# Mutating a nanobody against a bacterial lysozyme

The target is a lysozyme from Pseudomonadota: MASRIKTSVVIGMVATALISGAEGLRTQAYKDPVGIPTICFGETRGVKIGDTATREQCRAMLDGRLVEISAAIDRCLVTAVPDMSYAALLSLAYNIGSGAFCASTLVKKANAGDVAGACEEILRWDKAGGVALPGLTRRRGDEHDLCRQGLGGKPHSRGAGI

The starting nanobody, numbered sequentially along its chain: QVQLQESGGGLVQAGGSLRLSCAASGRTFSIYVMGWFRQAPGKEREFVAAIFWSGGVTKYVDSVKGRFTISRDNSKNTVYLEMNSLKPEDTAVYYCGATTGRGIFYLEPEAYAYWGQGTQVTVSS

Predicted starting complex, target first:
Amino acid sequence: MASRIKTSVVIGMVATALISGAEGLRTQAYKDPVGIPTICFGETRGVKIGDTATREQCRAMLDGRLVEISAAIDRCLVTAVPDMSYAALLSLAYNIGSGAFCASTLVKKANAGDVAGACEEILRWDKAGGVALPGLTRRRGDEHDLCRQGLGGKPHSRGAGI
Amino acid sequence: QVQLQESGGGLVQAGGSLRLSCAASGRTFSIYVMGWFRQAPGKEREFVAAIFWSGGVTKYVDSVKGRFTISRDNSKNTVYLEMNSLKPEDTAVYYCGATTGRGIFYLEPEAYAYWGQGTQVTVSS
């Protein structure tokens, strides 16, 4: 069964750009703001401080993770969502996890036909360890704006139209 | 999918101890964080402690620091919450949860995709 990321080059390219831009690339493991060992484009599964990876290994990890997450969210997001909005939602799910994404008010709103309202729900995921972080808030804003732009929103209204 | 089962709850006098267990089964390789939450009657489910599946990082709510210890037995896919110096305010149903996402949201019940059925802890004064 093919996930949407496997059937759209646009989704893969856009989600990768969002995630790589937000996470940056770190080829040596580091501690994230809550103390979790992290590497590459924000990978934490199986990571220990002292781990290293090449740029190619990091990209392969990201690609594999996005396929996994796209397959998971396709099982819960049953409404038709444009490719650009889907890429934004996939980027969010990469950060918060497919489980949290699927159980969210966002998915409930989208499946009820309120995709614009679903886009607004992105903004609520801006606290790490209970503390709002400017970088996380900015990341949610970028994902929100792309989600709305995918629905025919005004792409120049924020950031893009400065 | 992941299944979680809590055990070890009960009635205990103030100052006493209990050890809760949470056994995980199924696709446990997908877990990032295991957490304990508790819910008293009429209140929202609140964070107690978490342990990260990789690296062993632990986090606690301030009110239990020094009294509660979260630990993990990787060979059994089981997480423990050792509760010492129990107070009546610790009375609640304790739930074990698991995340499949990045652990930065470990405080938020919404970040946990899987939950156990809960185990009652009652601390008498």

All structures and effects here come from computation, and none from experiment.

## Candidate 1

The binder bearing leucine 107 to methionine and alanine 113 to glycine, both in CDR3, is predicted to engage the target more tightly than the starting design does. Met107 lacks leucine's steady contact with the target's Gly129, and Gly113 only grazes the target's Gly99, where alanine packed. The binder's Tyr114 now packs there, so removing the methyl may let the loop settle differently. Neither mutation can be credited alone, and both carry forward in the new incumbent.

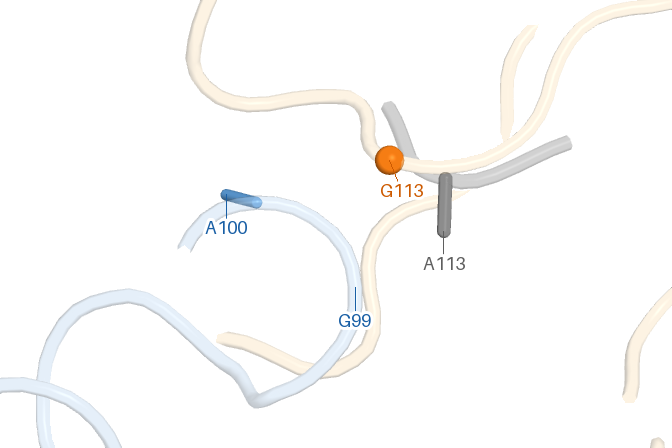
Alanine 113 to glycine beside target Gly99 and Ala100, with the old side chain gray, the new one orange and target residues blue. These views use one predicted model apiece and draw its polar contacts as dashes; the text follows the consensus of the predictions, so the two can differ.

## Candidate 2

In silico, threonine 100 to aspartate in CDR3 should raise affinity. Aspartate keeps threonine's hydrogen bonds to the backbone of the target's Ser98 and Gly99, adds one to the Ser98 side chain, and packs against Gly97. These target residues lie near the start of a helix, where exposed backbone NH groups typically welcome a carboxylate, which may explain the gain. This becomes the incumbent.

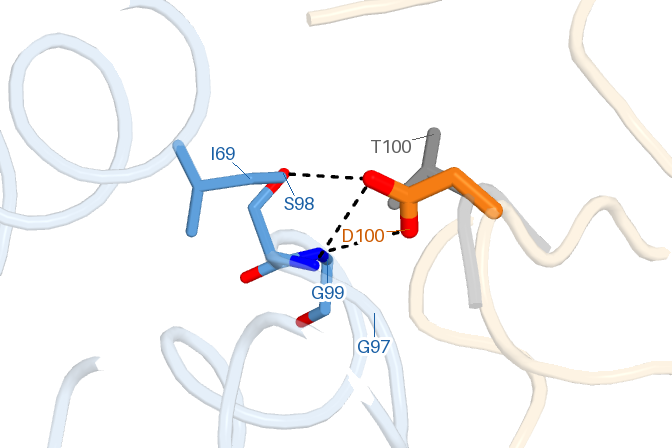
Threonine 100 to aspartate, with target Gly97, Ser98 and Gly99.

## Candidate 3

Glycine 101 to proline in CDR3 is probably far looser than the incumbent. Glycine lies lightly against the target's Asn95, Ile96 and Gly97. The variant yields no reliable pose, so its contacts cannot be read. Proline's ring may crowd this spot or forbid a backbone shape the loop needs. Glycine stays.

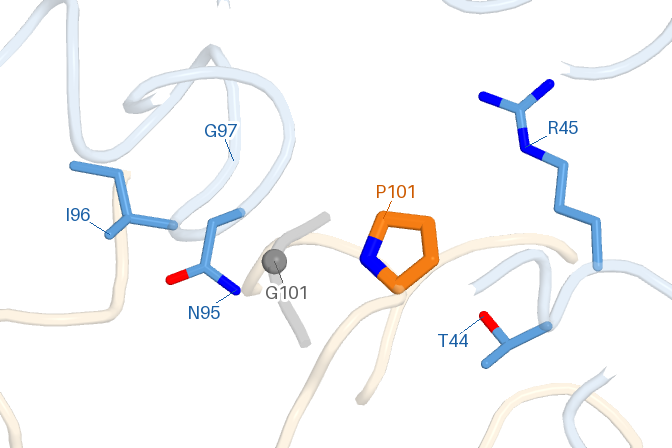
Glycine 101 to proline, laid onto the earlier design's pose, with target Asn95, Ile96 and Gly97.

## Candidate 4

Predicted affinity following phenylalanine 105 to methionine in CDR3 turns out about unchanged. Phenylalanine packs against the target's Asn95, Ile96 and Leu136, while methionine leans toward Trp125 and Lys127. One sizeable nonpolar side chain apparently substitutes for another here. The incumbent keeps phenylalanine.

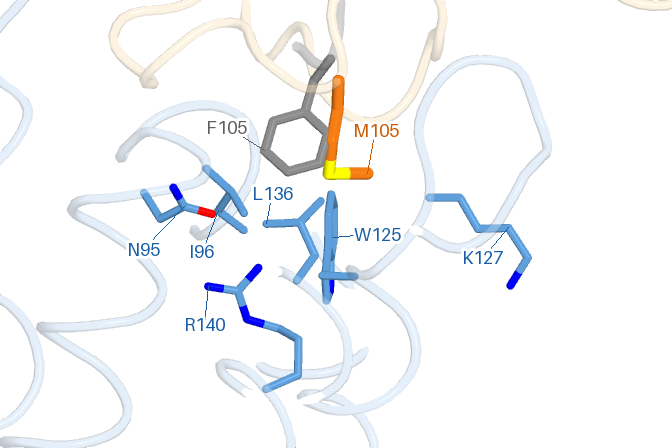
Phenylalanine 105 to methionine, with target Asn95, Ile96, Trp125, Lys127 and Leu136.

## Candidate 5

Introduced into CDR3, arginine 102 to tyrosine is a predicted setback for binding. Arginine forms a salt bridge with the target's Glu23, despite the like charge of the target's Arg139 nearby. Tyrosine keeps the backbone hydrogen bond to the target's Asn95, hydrogen-bonds to Glu23 and the Phe41 backbone, and adds packing on Gly42 and Tyr94. These contacts seem not to repay the lost charge pair, and arginine stays.

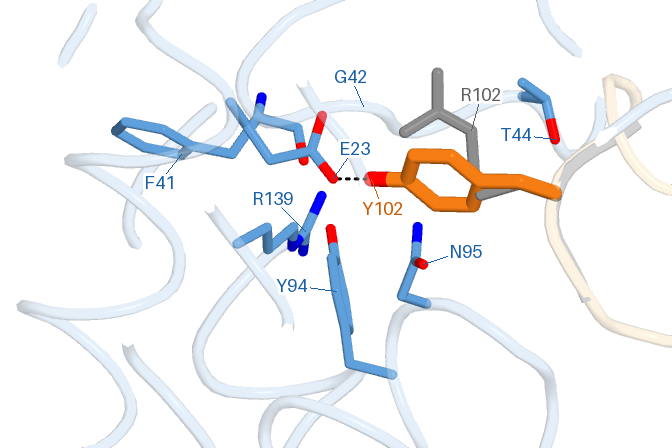
Arginine 102 to tyrosine, with target Glu23, Phe41, Gly42, Tyr94, Asn95 and Arg139.

## Candidate 6

In the glutamate 110 to tyrosine variant, modelled recognition of the target is poorer. Both side chains pack from CDR3 against the target's Trp125, and tyrosine adds a hydrogen bond to the backbone of its Lys127. Those contacts do not explain the drop, though losing a negative charge near the target's Arg124 might. Glutamate stays.

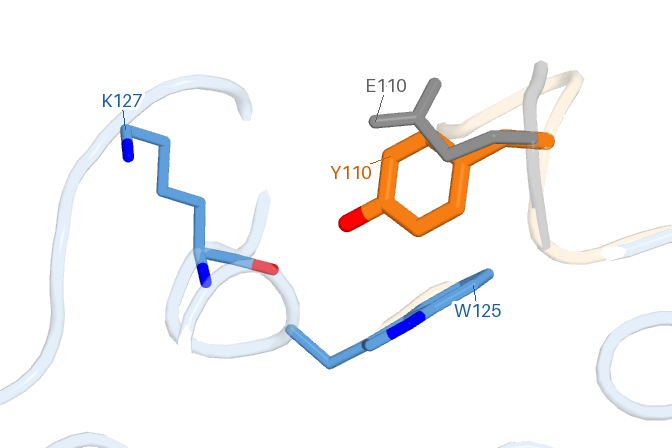
Glutamate 110 to tyrosine, with target Trp125 and Lys127.

## Candidate 7

The binder bearing isoleucine 104 to arginine in CDR3 is expected to hold the target less tightly than the incumbent does. Isoleucine packs against the target's Val34 and Leu136. Arginine gives up both for a salt bridge with the target's Asp32, apparently a poor exchange for hydrophobic packing. Isoleucine stays.

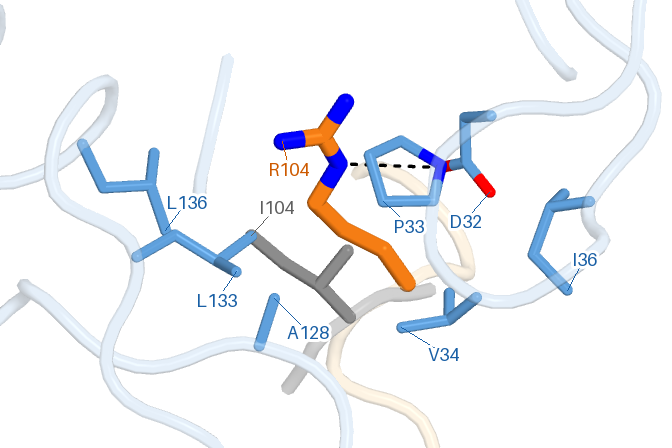
Isoleucine 104 to arginine, with target Asp32, Val34 and Leu136.

## Candidate 8

Computationally, phenylalanine 52 to tyrosine in CDR2 should lower affinity. Either ring packs on the target's Ile36, and the added hydroxyl finds no partner on the target. Elsewhere, the binder's Ile31 and Glu108 lose contacts while its Tyr32 gains some, leaving the cause unclear. Phenylalanine stays.

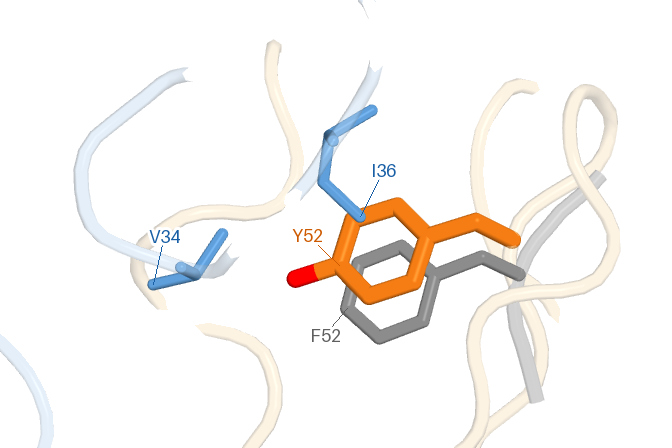
Phenylalanine 52 to tyrosine, with target Val34 and Ile36.

## Candidate 9

Aspartate 100 to threonine with tyrosine 114 to isoleucine, both in CDR3, probably makes binding much looser. Thr100 loses the hydrogen bonds to the target's Ser98 and Gly99, and Ile114 does not maintain tyrosine's packing on Gly99. Candidate 2 already favors aspartate over threonine, and the larger gap here suggests that losing Tyr114 also costs something. Neither mutation is kept.

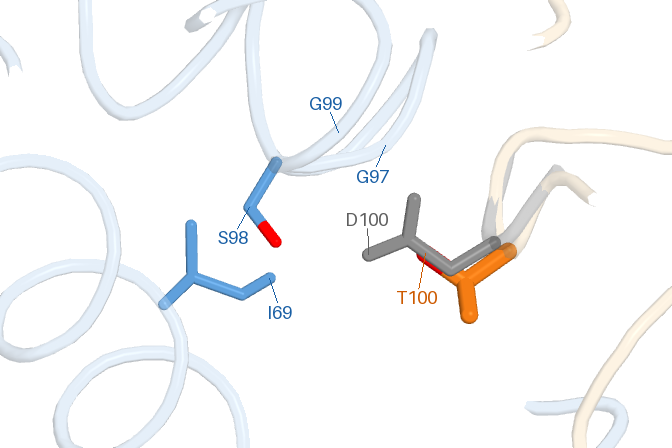
Aspartate 100 to threonine, with target Gly97, Ser98 and Gly99.

## Candidate 10

Computed affinity following phenylalanine 105 to histidine turns out lower. This CDR3 histidine hydrogen-bonds to the target's Asn95 and Lys127 backbone and packs on Ile96 and Trp125, but loses Leu136. The binder's Glu108 also loses its hydrogen bonds to the target. Since methionine is tolerated without Leu136 packing, burying a polar ring is the likelier problem. The incumbent stands.

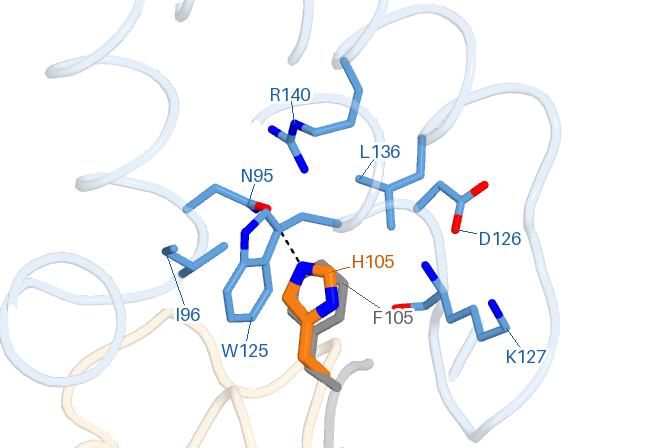
Phenylalanine 105 to histidine, with target Asn95, Ile96, Trp125, Lys127 and Leu136.

## Candidate 11

Together, valine 57 to alanine in CDR2 and isoleucine 104 to threonine in CDR3 are predicted to set binding back. Valine brushes the target's Val34, Gly35 and Ile36, whereas alanine makes no lasting contact. Threonine replaces isoleucine's packing on the target's Val34 and Leu136 with glancing contacts. Both remove nonpolar surface, so either could be responsible, and neither is kept.

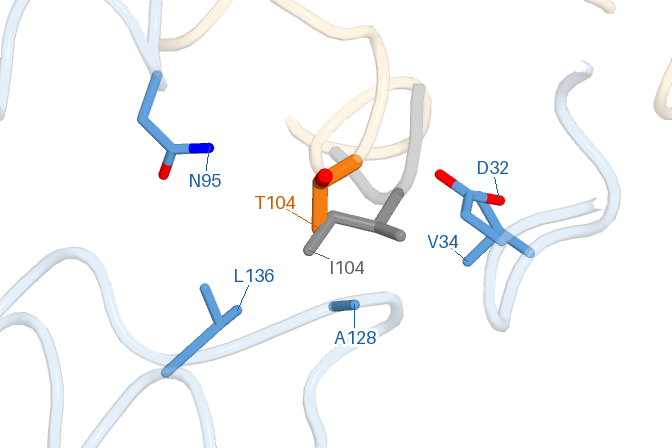
Isoleucine 104 to threonine, with target Asp32, Val34, Ala128 and Leu136.

## Candidate 12

In the glutamate 108 to histidine variant, recognition is predicted to be weaker. From CDR3, glutamate packs on the target's Ala128 and hydrogen-bonds to the backbone of Gly129 and Gly130. Histidine retains only the Gly130 bond. A flexible carboxylate probably suits this glycine-rich target loop better than a ring does, and glutamate stays.

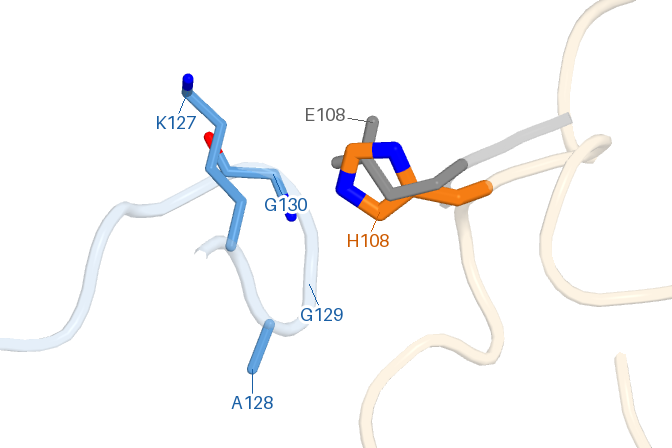
Glutamate 108 to histidine, with target Ala128, Gly129 and Gly130.

## Candidate 13

The binder bearing isoleucine 104 to phenylalanine and tyrosine 106 to leucine, both in CDR3, is modelled as engaging the target far less tightly than the incumbent does. Phe104 keeps the target's Val34 and Leu136 and adds Pro33. Leu106 loses tyrosine's packing on Val34, and the binder's Lys59 loses its packing there too. Weaker coverage of Val34 is a plausible cause, but the mutations are not separated. Both are dropped.

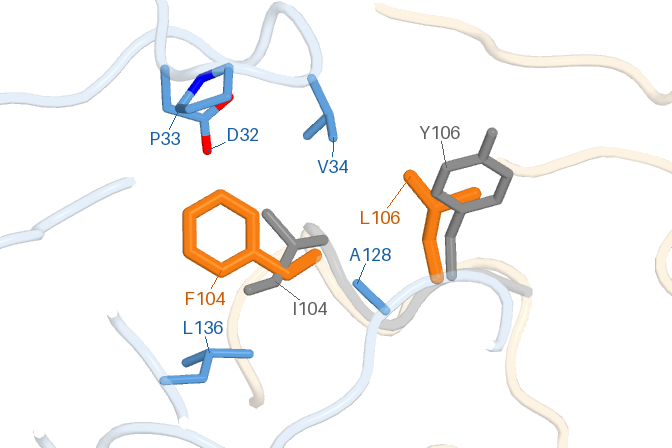
Isoleucine 104 to phenylalanine and tyrosine 106 to leucine, with target Pro33, Val34 and Leu136.

## Candidate 14

In silico, aspartate 100 to leucine in CDR3 should lower affinity sharply. Leucine cannot make aspartate's side-chain hydrogen bonds at the target's Ser98 and Gly99, and only skims its Arg45, Gly97 and Ser98. Together with the threonine comparison, this suggests a site that needs a hydrogen-bond acceptor, preferably charged. Aspartate stays.

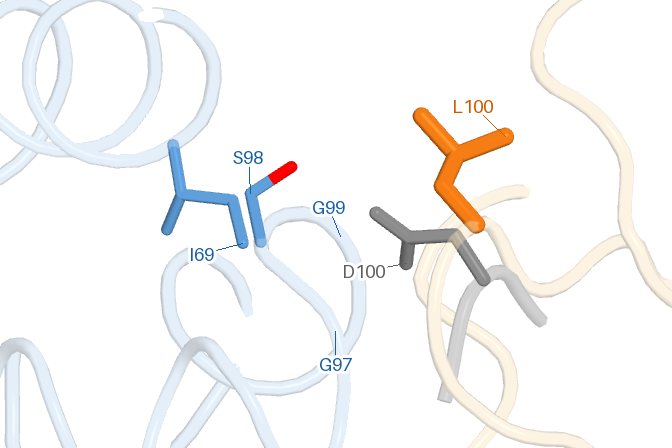
Aspartate 100 to leucine, with target Gly97, Ser98 and Gly99.

## Candidate 15

Isoleucine 31 to glutamine in CDR1 is probably tighter than the incumbent. Isoleucine only packs against the target's Arg45. Glutamine keeps that packing and adds a hydrogen bond, so its amide likely complements the charged side chain better. This becomes the incumbent.

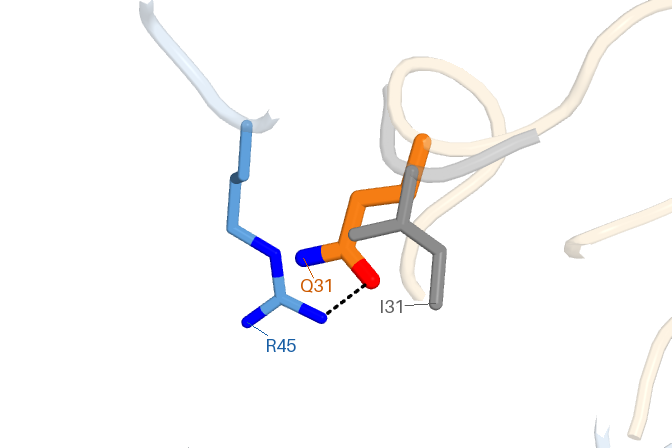
Isoleucine 31 to glutamine, with target Arg45.

## Candidate 16

Predicted affinity following lysine 59 to tryptophan in CDR2 and phenylalanine 105 to tyrosine in CDR3 comes out lower. Trp59 keeps lysine's packing and hydrogen bond at the target's Val34 and also reaches Ile36, which the binder's Trp53 and Val57 no longer pack against. Tyr105 keeps phenylalanine's packing and adds hydrogen bonds to the target's Asn95 and Arg140. Crowding at Ile36 or added polarity at binder position 105 could be to blame. Neither mutation is kept.

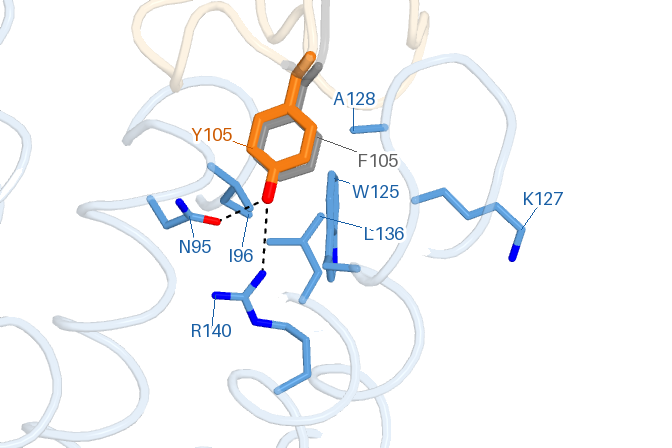
Phenylalanine 105 to tyrosine, with target Asn95, Ile96, Leu136 and Arg140.

## Candidate 17

Introduced into CDR3, arginine 102 to leucine is a large predicted setback. Leucine packs on the target's Gly42, Tyr94 and Asn95 and keeps the backbone bond to Asn95, but offers Glu23 nothing. The pattern suggests that this target glutamate is best served by arginine's charge, less well by tyrosine's hydroxyl, and worst by hydrocarbon. Arginine stays.

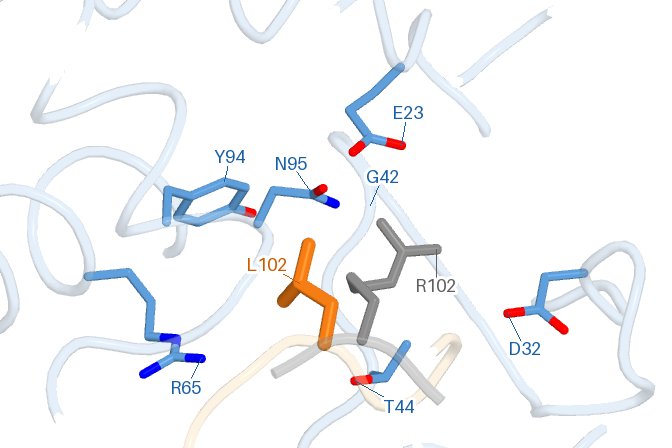
Arginine 102 to leucine, with target Glu23, Gly42, Tyr94 and Asn95.

## The resulting design

Candidate 15 is the best overall, with a confidently modelled interface and far stronger predicted binding than the start. It carries isoleucine 31 to glutamine, threonine 100 to aspartate, leucine 107 to methionine and alanine 113 to glycine.

Its sequence: QVQLQESGGGLVQAGGSLRLSCAASGRTFSQYVMGWFRQAPGKEREFVAAIFWSGGVTKYVDSVKGRFTISRDNSKNTVYLEMNSLKPEDTAVYYCGATDGRGIFYMEPEAYGYWGQGTQVTVSS

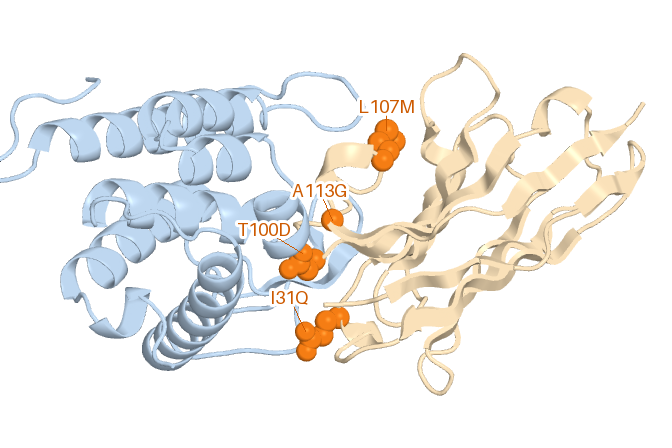
The whole final complex, with the target pale blue, the binder pale orange and side chains that differ from the start as orange spheres.

## What this target wants

The predictions favor an interface carried mainly by CDR3, with Asp100 bonding to the target's Ser98 and Gly99, glycine at 101, and Arg102 paired with the target's Glu23. Binder positions 104 and 105 favor nonpolar side chains: isoleucine near the target's Leu136, then phenylalanine or methionine. Glu108 suits the target's Gly129 and Gly130 backbone, and Glu110 forms a salt bridge with the target's Arg124 in the final model.

Outside CDR3, the predictions favor Gln31 against the target's Arg45 and Phe52 against its Ile36. The binder's Tyr106 and Tyr114 also look worth keeping, though the evidence comes from paired mutations.

The models argue against proline at 101, leucine at 100 or 102, arginine at 104 and histidine at 105. They also discourage trading a well-placed charge or hydrophobic contact merely to gain other contacts.